Shaping a nanobody against a mycobacterial carrier domain

An aspartate stands on a helix of the carrier domain-containing protein from Mycobacteriaceae, offering its carboxylate to hydrogen-bond donors. Around it lie loops rich in small residues, and a leucine on another helix adds a hydrophobic patch. This surface is the target for a nanobody. None of the binders here has been made or assayed, so their structures and effects on binding are all predictions.

The target sequence is: MTGTVVIPEDTEIIGVLRDALSKLLPPEDLAQVDLAAVEAGTALLSLPIDSVVLMALMNELEDQFAVFIPEEEAFAFTVVGDIGAFIRQRLRDKAKRRQQA

The starting nanobody is: QVQLVESGGGLVQAGGSLRLSCAASGFTFGIRSAHWYRQAPGKEREWVAAINLLTGATHYADSVKGRFTISRDNAKNTVYLQMNSLKPEDTAVYYCNVIRVDGGRLGGQYWGQGTQVTVSS

Structure prediction before any mutation:
């Protein structure tokens, strides 16, 4: 049994984010945003998401990547890339614990 | 109101380096992220790099990773883009962009005038 932890690139994380937002946002907000243009540099506050949608998005990312994202960390994210960096760091930390066990 | 002035562009040979600066002035309270974009003639503007000004976390487009470094000097309200190993395809007008937050909401999005970078073969 290998303990290899796959570390996702921003492309995969952004793909999950786009899919989640396409389901979470009401049609009028979807009309205002170009989800295909979302990238690591996209400012989160430039997206039509409120705190409820933000936390729902974090829950989806937690489920997809098997990480925990504390609320206080989520509110410190300012660009989409911050999310990816946090998830990757959590997964690296998980990989280290498995190697040391 | 926030005013952004880019500087440091110019003509450089492939393989060379340039450092771009973006100096912010005016009401700069609440600026939480800074970004560099670029636009080549006839092409859409593309994102290059970003920095989270709360945490210092940096992010890069794949085309520039390992060659470009975004950084900041908070005392000077200035953000930098160090560009190394420049290629002709890096030729573009480079723009600075910042996001200001007011009361937990988007307070404004501000752009500089741009600075031309030309990389010759």
């Amino acid at each position: 049994m290998t303990g290899t932890v796959v570390i996702p690139e921003d492309t995969e994380i952004i793909g999950v984010l786009r899919d989640a937002l396409s389901k979470l946002l009401p049609p009028e907000d979807l009309a205002q945003v170009d989800l295909a243009a979302v990238e690591a540099g996209t400012a989160l506050l430039s997206l039509p998401i409120d705190s409820v949608v933000l936390m729902a998005l974090m829950n989806e990312l937690e489920d997809q990547f098997a990480v925990f994202i504390p609320e206080e960390e989520a509110f410190a994210f300012t660009v989409v890339g911050d999310i990816g960096a946090f998830i990757r760091q959590r997964l690296r930390d998980k990989a280290k614990r498995r190697q040391q066990a | 109101q926030v005013q952004l002035v880019e500087s440091g562009g110019g003509l450089v040979q492939a393989g060379g380096s340039l450092r771009l600066s973006c100096a912010a002035s005016g009401f700069t309270f609440g600026i939480r992220s800074a970004h560099w974009y670029r636009q080549a003639p006839g092409k859409e503007r593309e994102w290059v790099a970003a920095i989270n000004l709360l945490t210092g976390a940096t992010h890069y487009a794949d085309s520039v990773k390992g060659r470009f470094t975004i950084s900041r000097d908070n005392a000077k309200n200035t953000v930098y883009l160090q560009m190394n190993s420049l290629k002709p395809e890096d030729t573009a007008v480079y723009y600075c962009n910042v996001i200001r937050v007011d009361g937990g909401r988007l307070g404004g999005q501000y752009w500089g005038q741009g600075t031309q970078v030309t990389v010759s073969s």

Residues are numbered sequentially along each chain, not by an antibody convention. The nanobody's N52 and H59, in CDR2, both hydrogen-bond to that aspartate, target D82. Framework W47 covers target E39, A40 and G41, while CDR3 places I99 against target A43 and V101 against target L45. Each design is built on and compared with the template, the best design so far. Substitutions always refer to the nanobody.

The first design, H35R, replaces a CDR1 histidine that hydrogen-bonds to the backbone of target G41. It is predicted to diminish binding, and no reliable bound structure emerges. Arginine can also donate hydrogen bonds, but it is probably too long for so close an approach to the backbone.

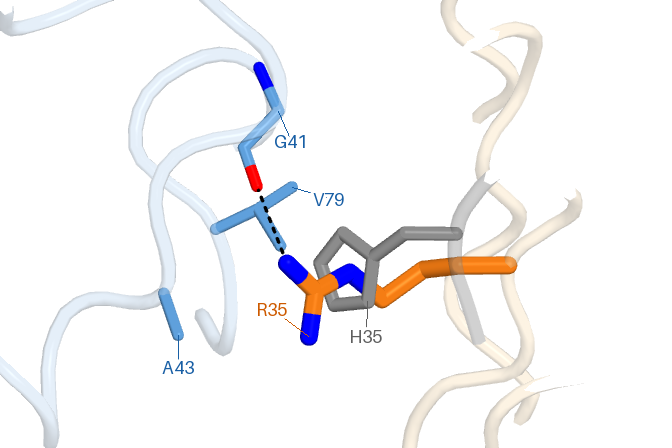
H35R near target G41, A43 and V79, with the old side chain gray, the new one orange and target residues blue. Dashes in these pictures mark polar contacts in a single prediction; the text goes by what most predictions agree on, which may be fewer bonds.

N52T alters the asparagine that rests against target T78 and D82 and hydrogen-bonds to both, as well as to the A76 backbone. The substitution is computed to be strongly unfavorable, leaving the binding mode uncertain. Threonine is polar too, but its shorter, branched side chain probably cannot span the partners that an amide reaches.

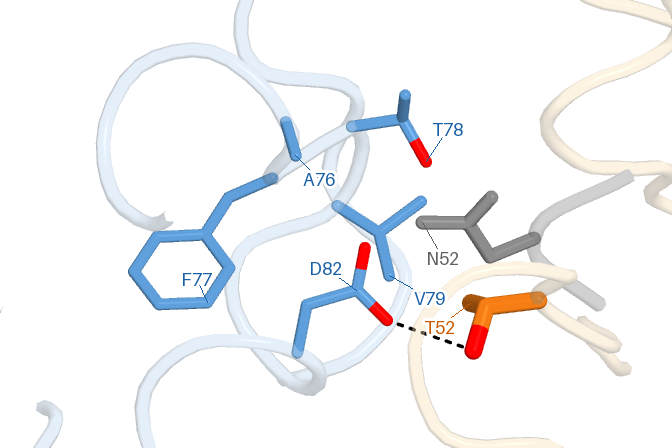
N52T beside target A76, T78 and D82.

In A50I/L106M, the CDR2 alanine being replaced grazes target G41 and V79, and the CDR3 leucine grazes target L45. Predicted binding falls sharply, with no dependable placement of the nanobody. Isoleucine may overfill the space at position 50, although the pair does not separate the two effects.

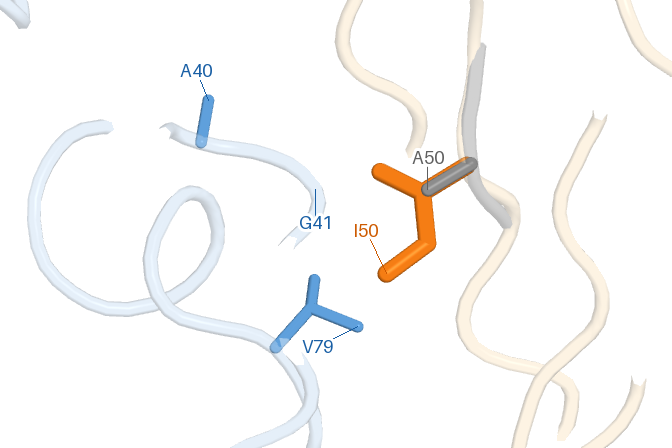
A50I, overlaid on the template's pose, near target A40, G41 and V79.

R32S/N52Y again changes the asparagine, along with a CDR1 arginine that lies against target T78 and hydrogen-bonds to the F75 backbone. Together they are predicted to diminish binding greatly, and the complex is poorly defined. Serine lacks arginine's reach and tyrosine is much bulkier than asparagine, so either could disrupt the hydrogen bonding.

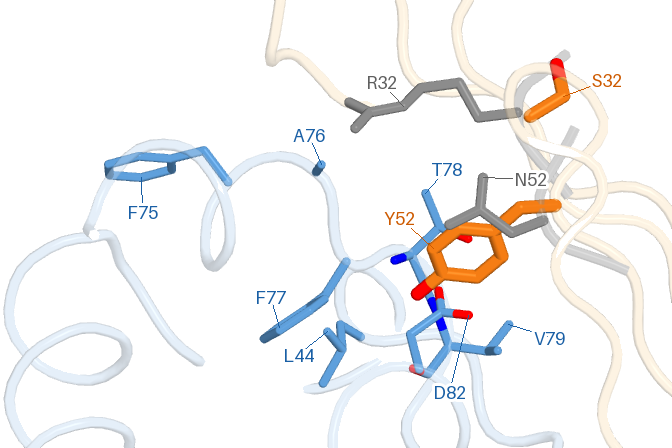
R32S/N52Y, overlaid on the template's pose, near target F75, A76, T78 and D82.

H35I/H59S exchanges two histidines. H35 bonds to the target G41 backbone, while H59 lies across target V79, G81 and D82, bonding to the backbone of the last two and to the D82 side chain. This design is computed to be unfavorable and yields no trustworthy structure. Isoleucine's side chain cannot hydrogen-bond and serine's is short, so both sites may suffer.

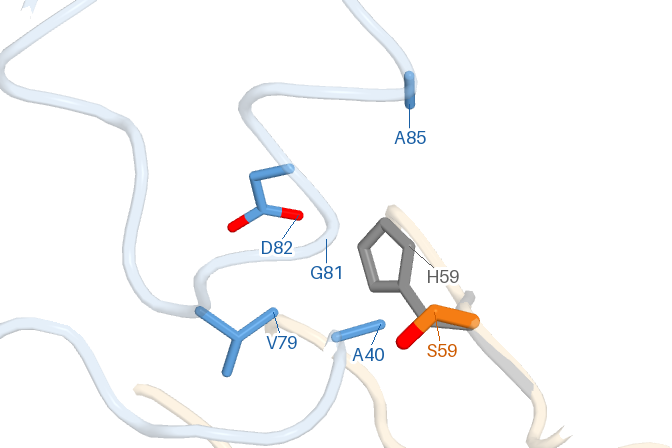
H59S, overlaid on the template's pose, near target V79, G81 and D82.

L54F puts an aromatic ring in CDR2, where leucine only brushes target A76. A large loss of binding is predicted, without a clear docking position. Light contact need not mean spare room, and the rigid ring may fit poorly beside this loop.

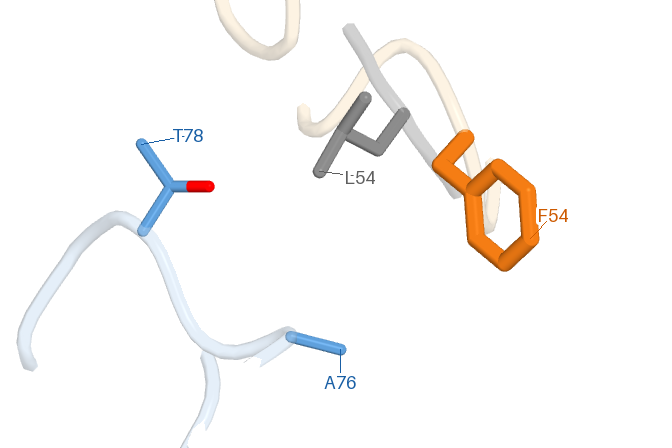
L54F beside target A76 and T78.

R100K/Q109E changes two CDR3 residues, neither in sustained contact with the target. The pair is predicted to boost binding and becomes the template. The new side chains make no lasting contact either, so direct interactions do not explain the gain. In this template, nanobody L54 rests on target T78 and L106 on target L45, while R32 keeps its T78 contact without the F75 bond.

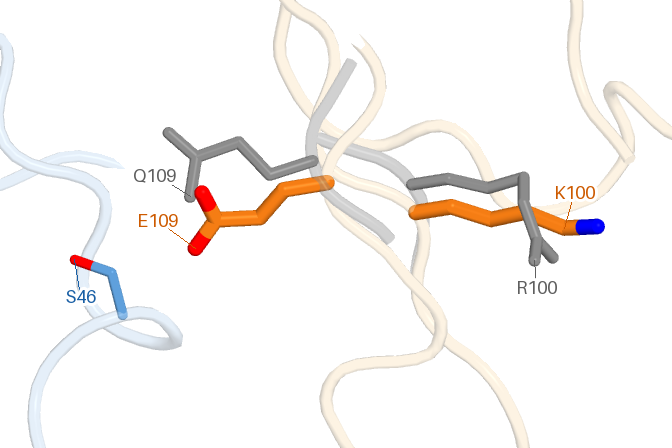
R100K/Q109E, with target S46.

R32M/L106A replaces the residues now resting on target T78 and L45, respectively. The computed effect is unfavorable. Methionine just skims T78, alanine loses L45, and the nanobody shifts, bringing its L54 against target A76. That new contact apparently fails to compensate, though neither substitution can be blamed alone.

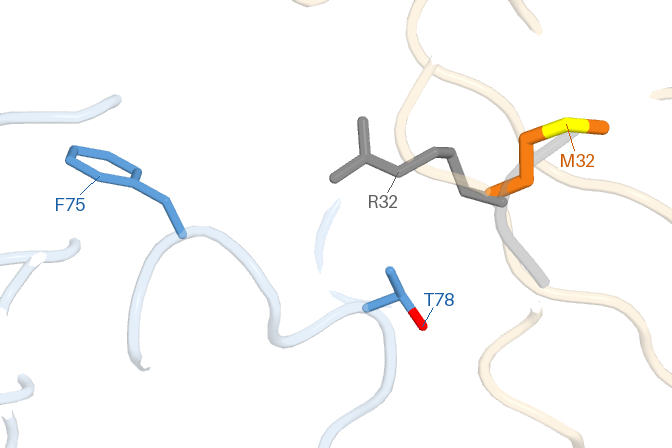
R32M beside target F75 and T78.

L106F/E109Q enlarges the leucine that meets target L45 and returns the noncontacting position 109 to glutamine. This combination is predicted to diminish binding. Phenylalanine still lies against L45 and glutamine remains clear of the target, so the contacts leave the loss unexplained.

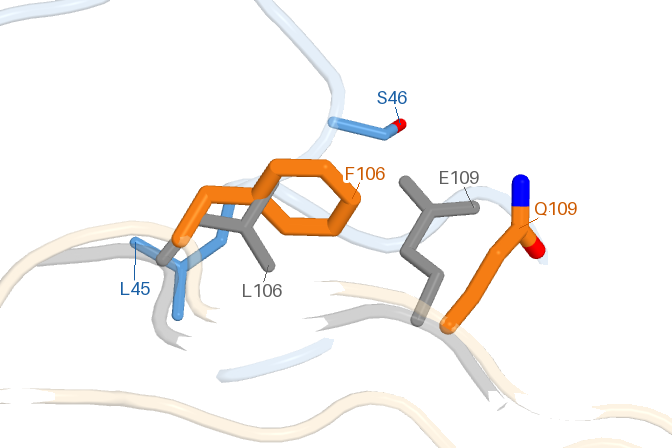
L106F/E109Q near target L45 and S46.

A50D introduces a charge where alanine lightly touches target G41 and V79. It is computed to be highly unfavorable, and no convincing complex forms in the model. Aspartate is larger than alanine and costly to strip of water, both likely drawbacks in a close, largely nonpolar space.

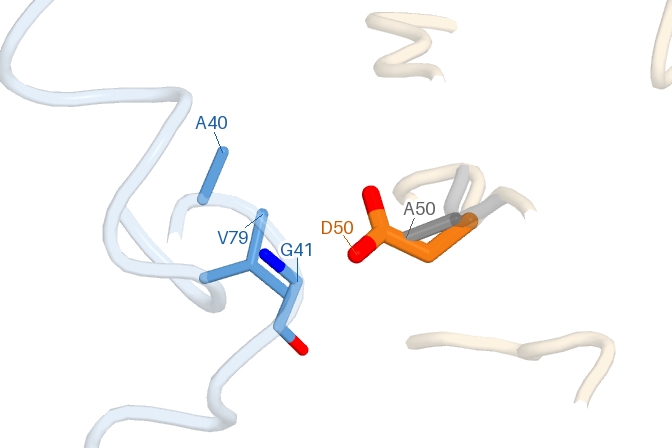
A50D, overlaid on the template's pose, near target A40, G41 and V79.

A50L/L54Y replaces the same alanine and the leucine lying on target T78. The pair is predicted to diminish binding severely, again with no reliable structure. Either change could be responsible, since every larger residue tried at 50 and both rings tried at 54 accompany heavy losses. Crowding would account for them all.

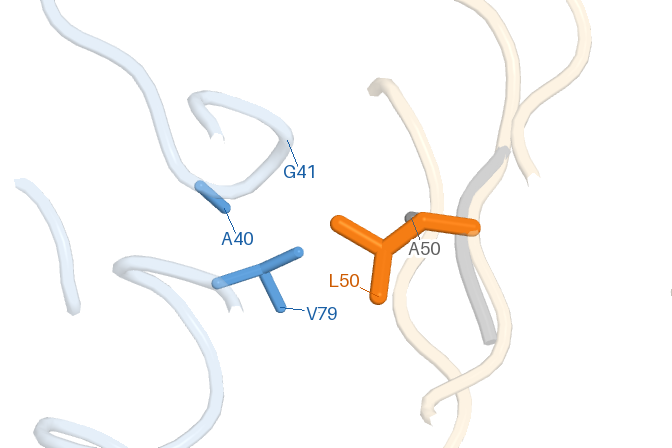
A50L, overlaid on the template's pose, near target A40, G41 and V79.

H59I/E109S removes the histidine that covers target V79 and G81 and hydrogen-bonds to D82, together with a glutamate that has no stable partner. The result is computed to be very unfavorable, and the nanobody's position is unresolved. Losing the bonds to D82 is a plausible cause, but the change at 109 may contribute.

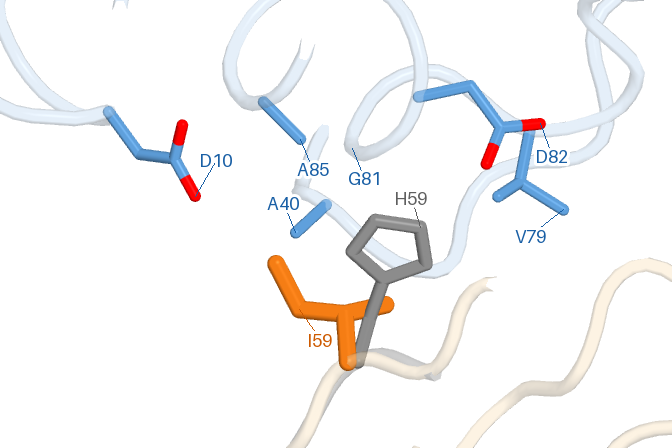
H59I, overlaid on the template's pose, near target V79, G81 and D82.

R32Q/L106S puts smaller, neutral polar residues where arginine meets target T78 and leucine meets target L45. It is predicted to boost binding substantially and becomes the template. Glutamine keeps the T78 contact, whereas serine only grazes L45. Glutamine may suit this spot by combining moderate length with an uncharged amide, but the contacts do not explain so large a gain or show which substitution supplies it.

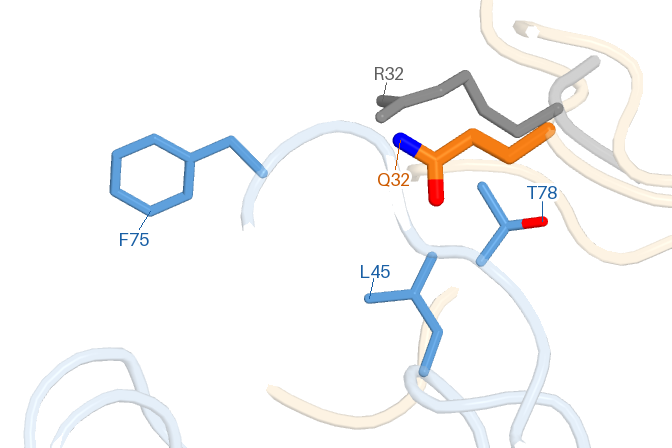
R32Q near target L45, F75 and T78.

S106N follows, replacing the serine at the edge of target L45. Predicted binding is essentially unchanged, and the template keeps serine. Asparagine makes no persistent contact, suggesting that the faint touch on L45 matters little.

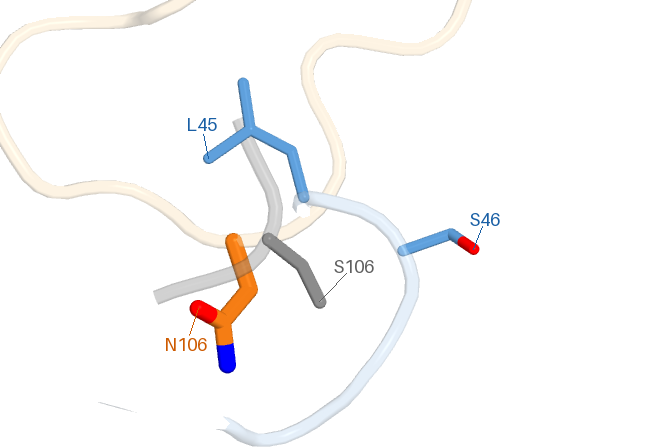
S106N near target L45 and S46.

I99A trims a CDR3 isoleucine that lies against target A43 and L45. The substitution is computed to be favorable and is carried forward. Alanine gives up A43 but retains L45, while nanobody A50 now sits against target V79 and E109 against target S46. Removing bulk probably lets the two surfaces settle closer together.

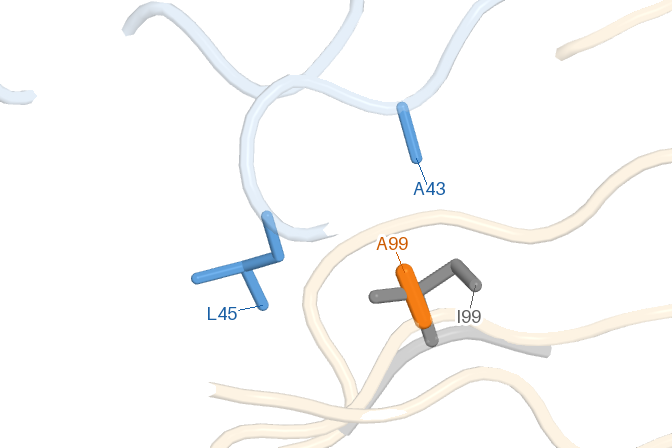
I99A beside target A43 and L45.

Q32R/K100R restores two starting arginines. In the template, Q32 contacts target L45 and T78 and hydrogen-bonds to T78 through its own backbone, while K100 brushes L45. The reversal is predicted to diminish binding sharply, and the bound arrangement becomes uncertain. The larger guanidinium groups may no longer fit the adjusted interface, though their separate effects are unknown.

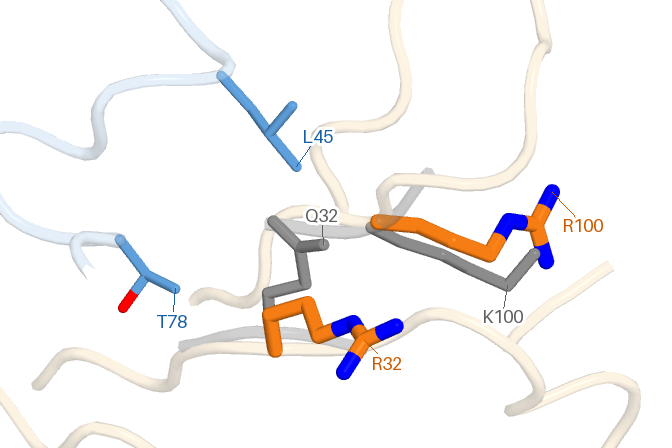
Q32R/K100R, overlaid on the template's pose, near target L45 and T78.

The best design is therefore R32Q/I99A/R100K/L106S/Q109E. It is predicted to bind far better than the starting nanobody, with a confidently modelled interface.

Its sequence is: QVQLVESGGGLVQAGGSLRLSCAASGFTFGIQSAHWYRQAPGKEREWVAAINLLTGATHYADSVKGRFTISRDNAKNTVYLQMNSLKPEDTAVYYCNVAKVDGGRSGGEYWGQGTQVTVSS

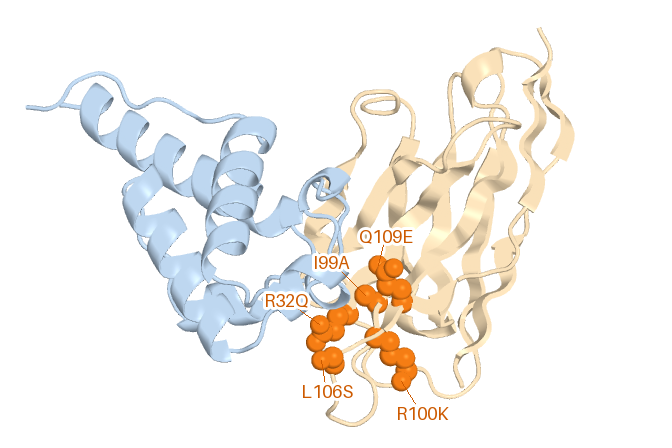
The final complex, with the target pale blue, the nanobody pale orange and side chains that differ from the start shown as orange spheres.

Against this target, the predictions favor a close fit held by well-placed hydrogen bonds. Nanobody N52 supplies an amide for target T78, D82 and the A76 backbone, H59 a polar ring for D82, and H35 a compact donor for the G41 backbone. The evidence is most direct at 52 and 35, since H59 is only changed in pairs. W47 covers target E39 to G41 and V101 meets target L45, though neither is varied.

Elsewhere the predictions favor modest side chains: alanine at 50 against target V79, alanine at 99 against L45, and leucine at 54 against T78. Glutamine at 32 with a small polar residue at 106 does well, as does K100 with E109, each supported as a combination. The changes to avoid are added bulk or charge at 50, aromatic rings at 54, loss of the hydrogen-bonding side chains at 35, 52 and 59, and a joint return to arginine at 32 and 100.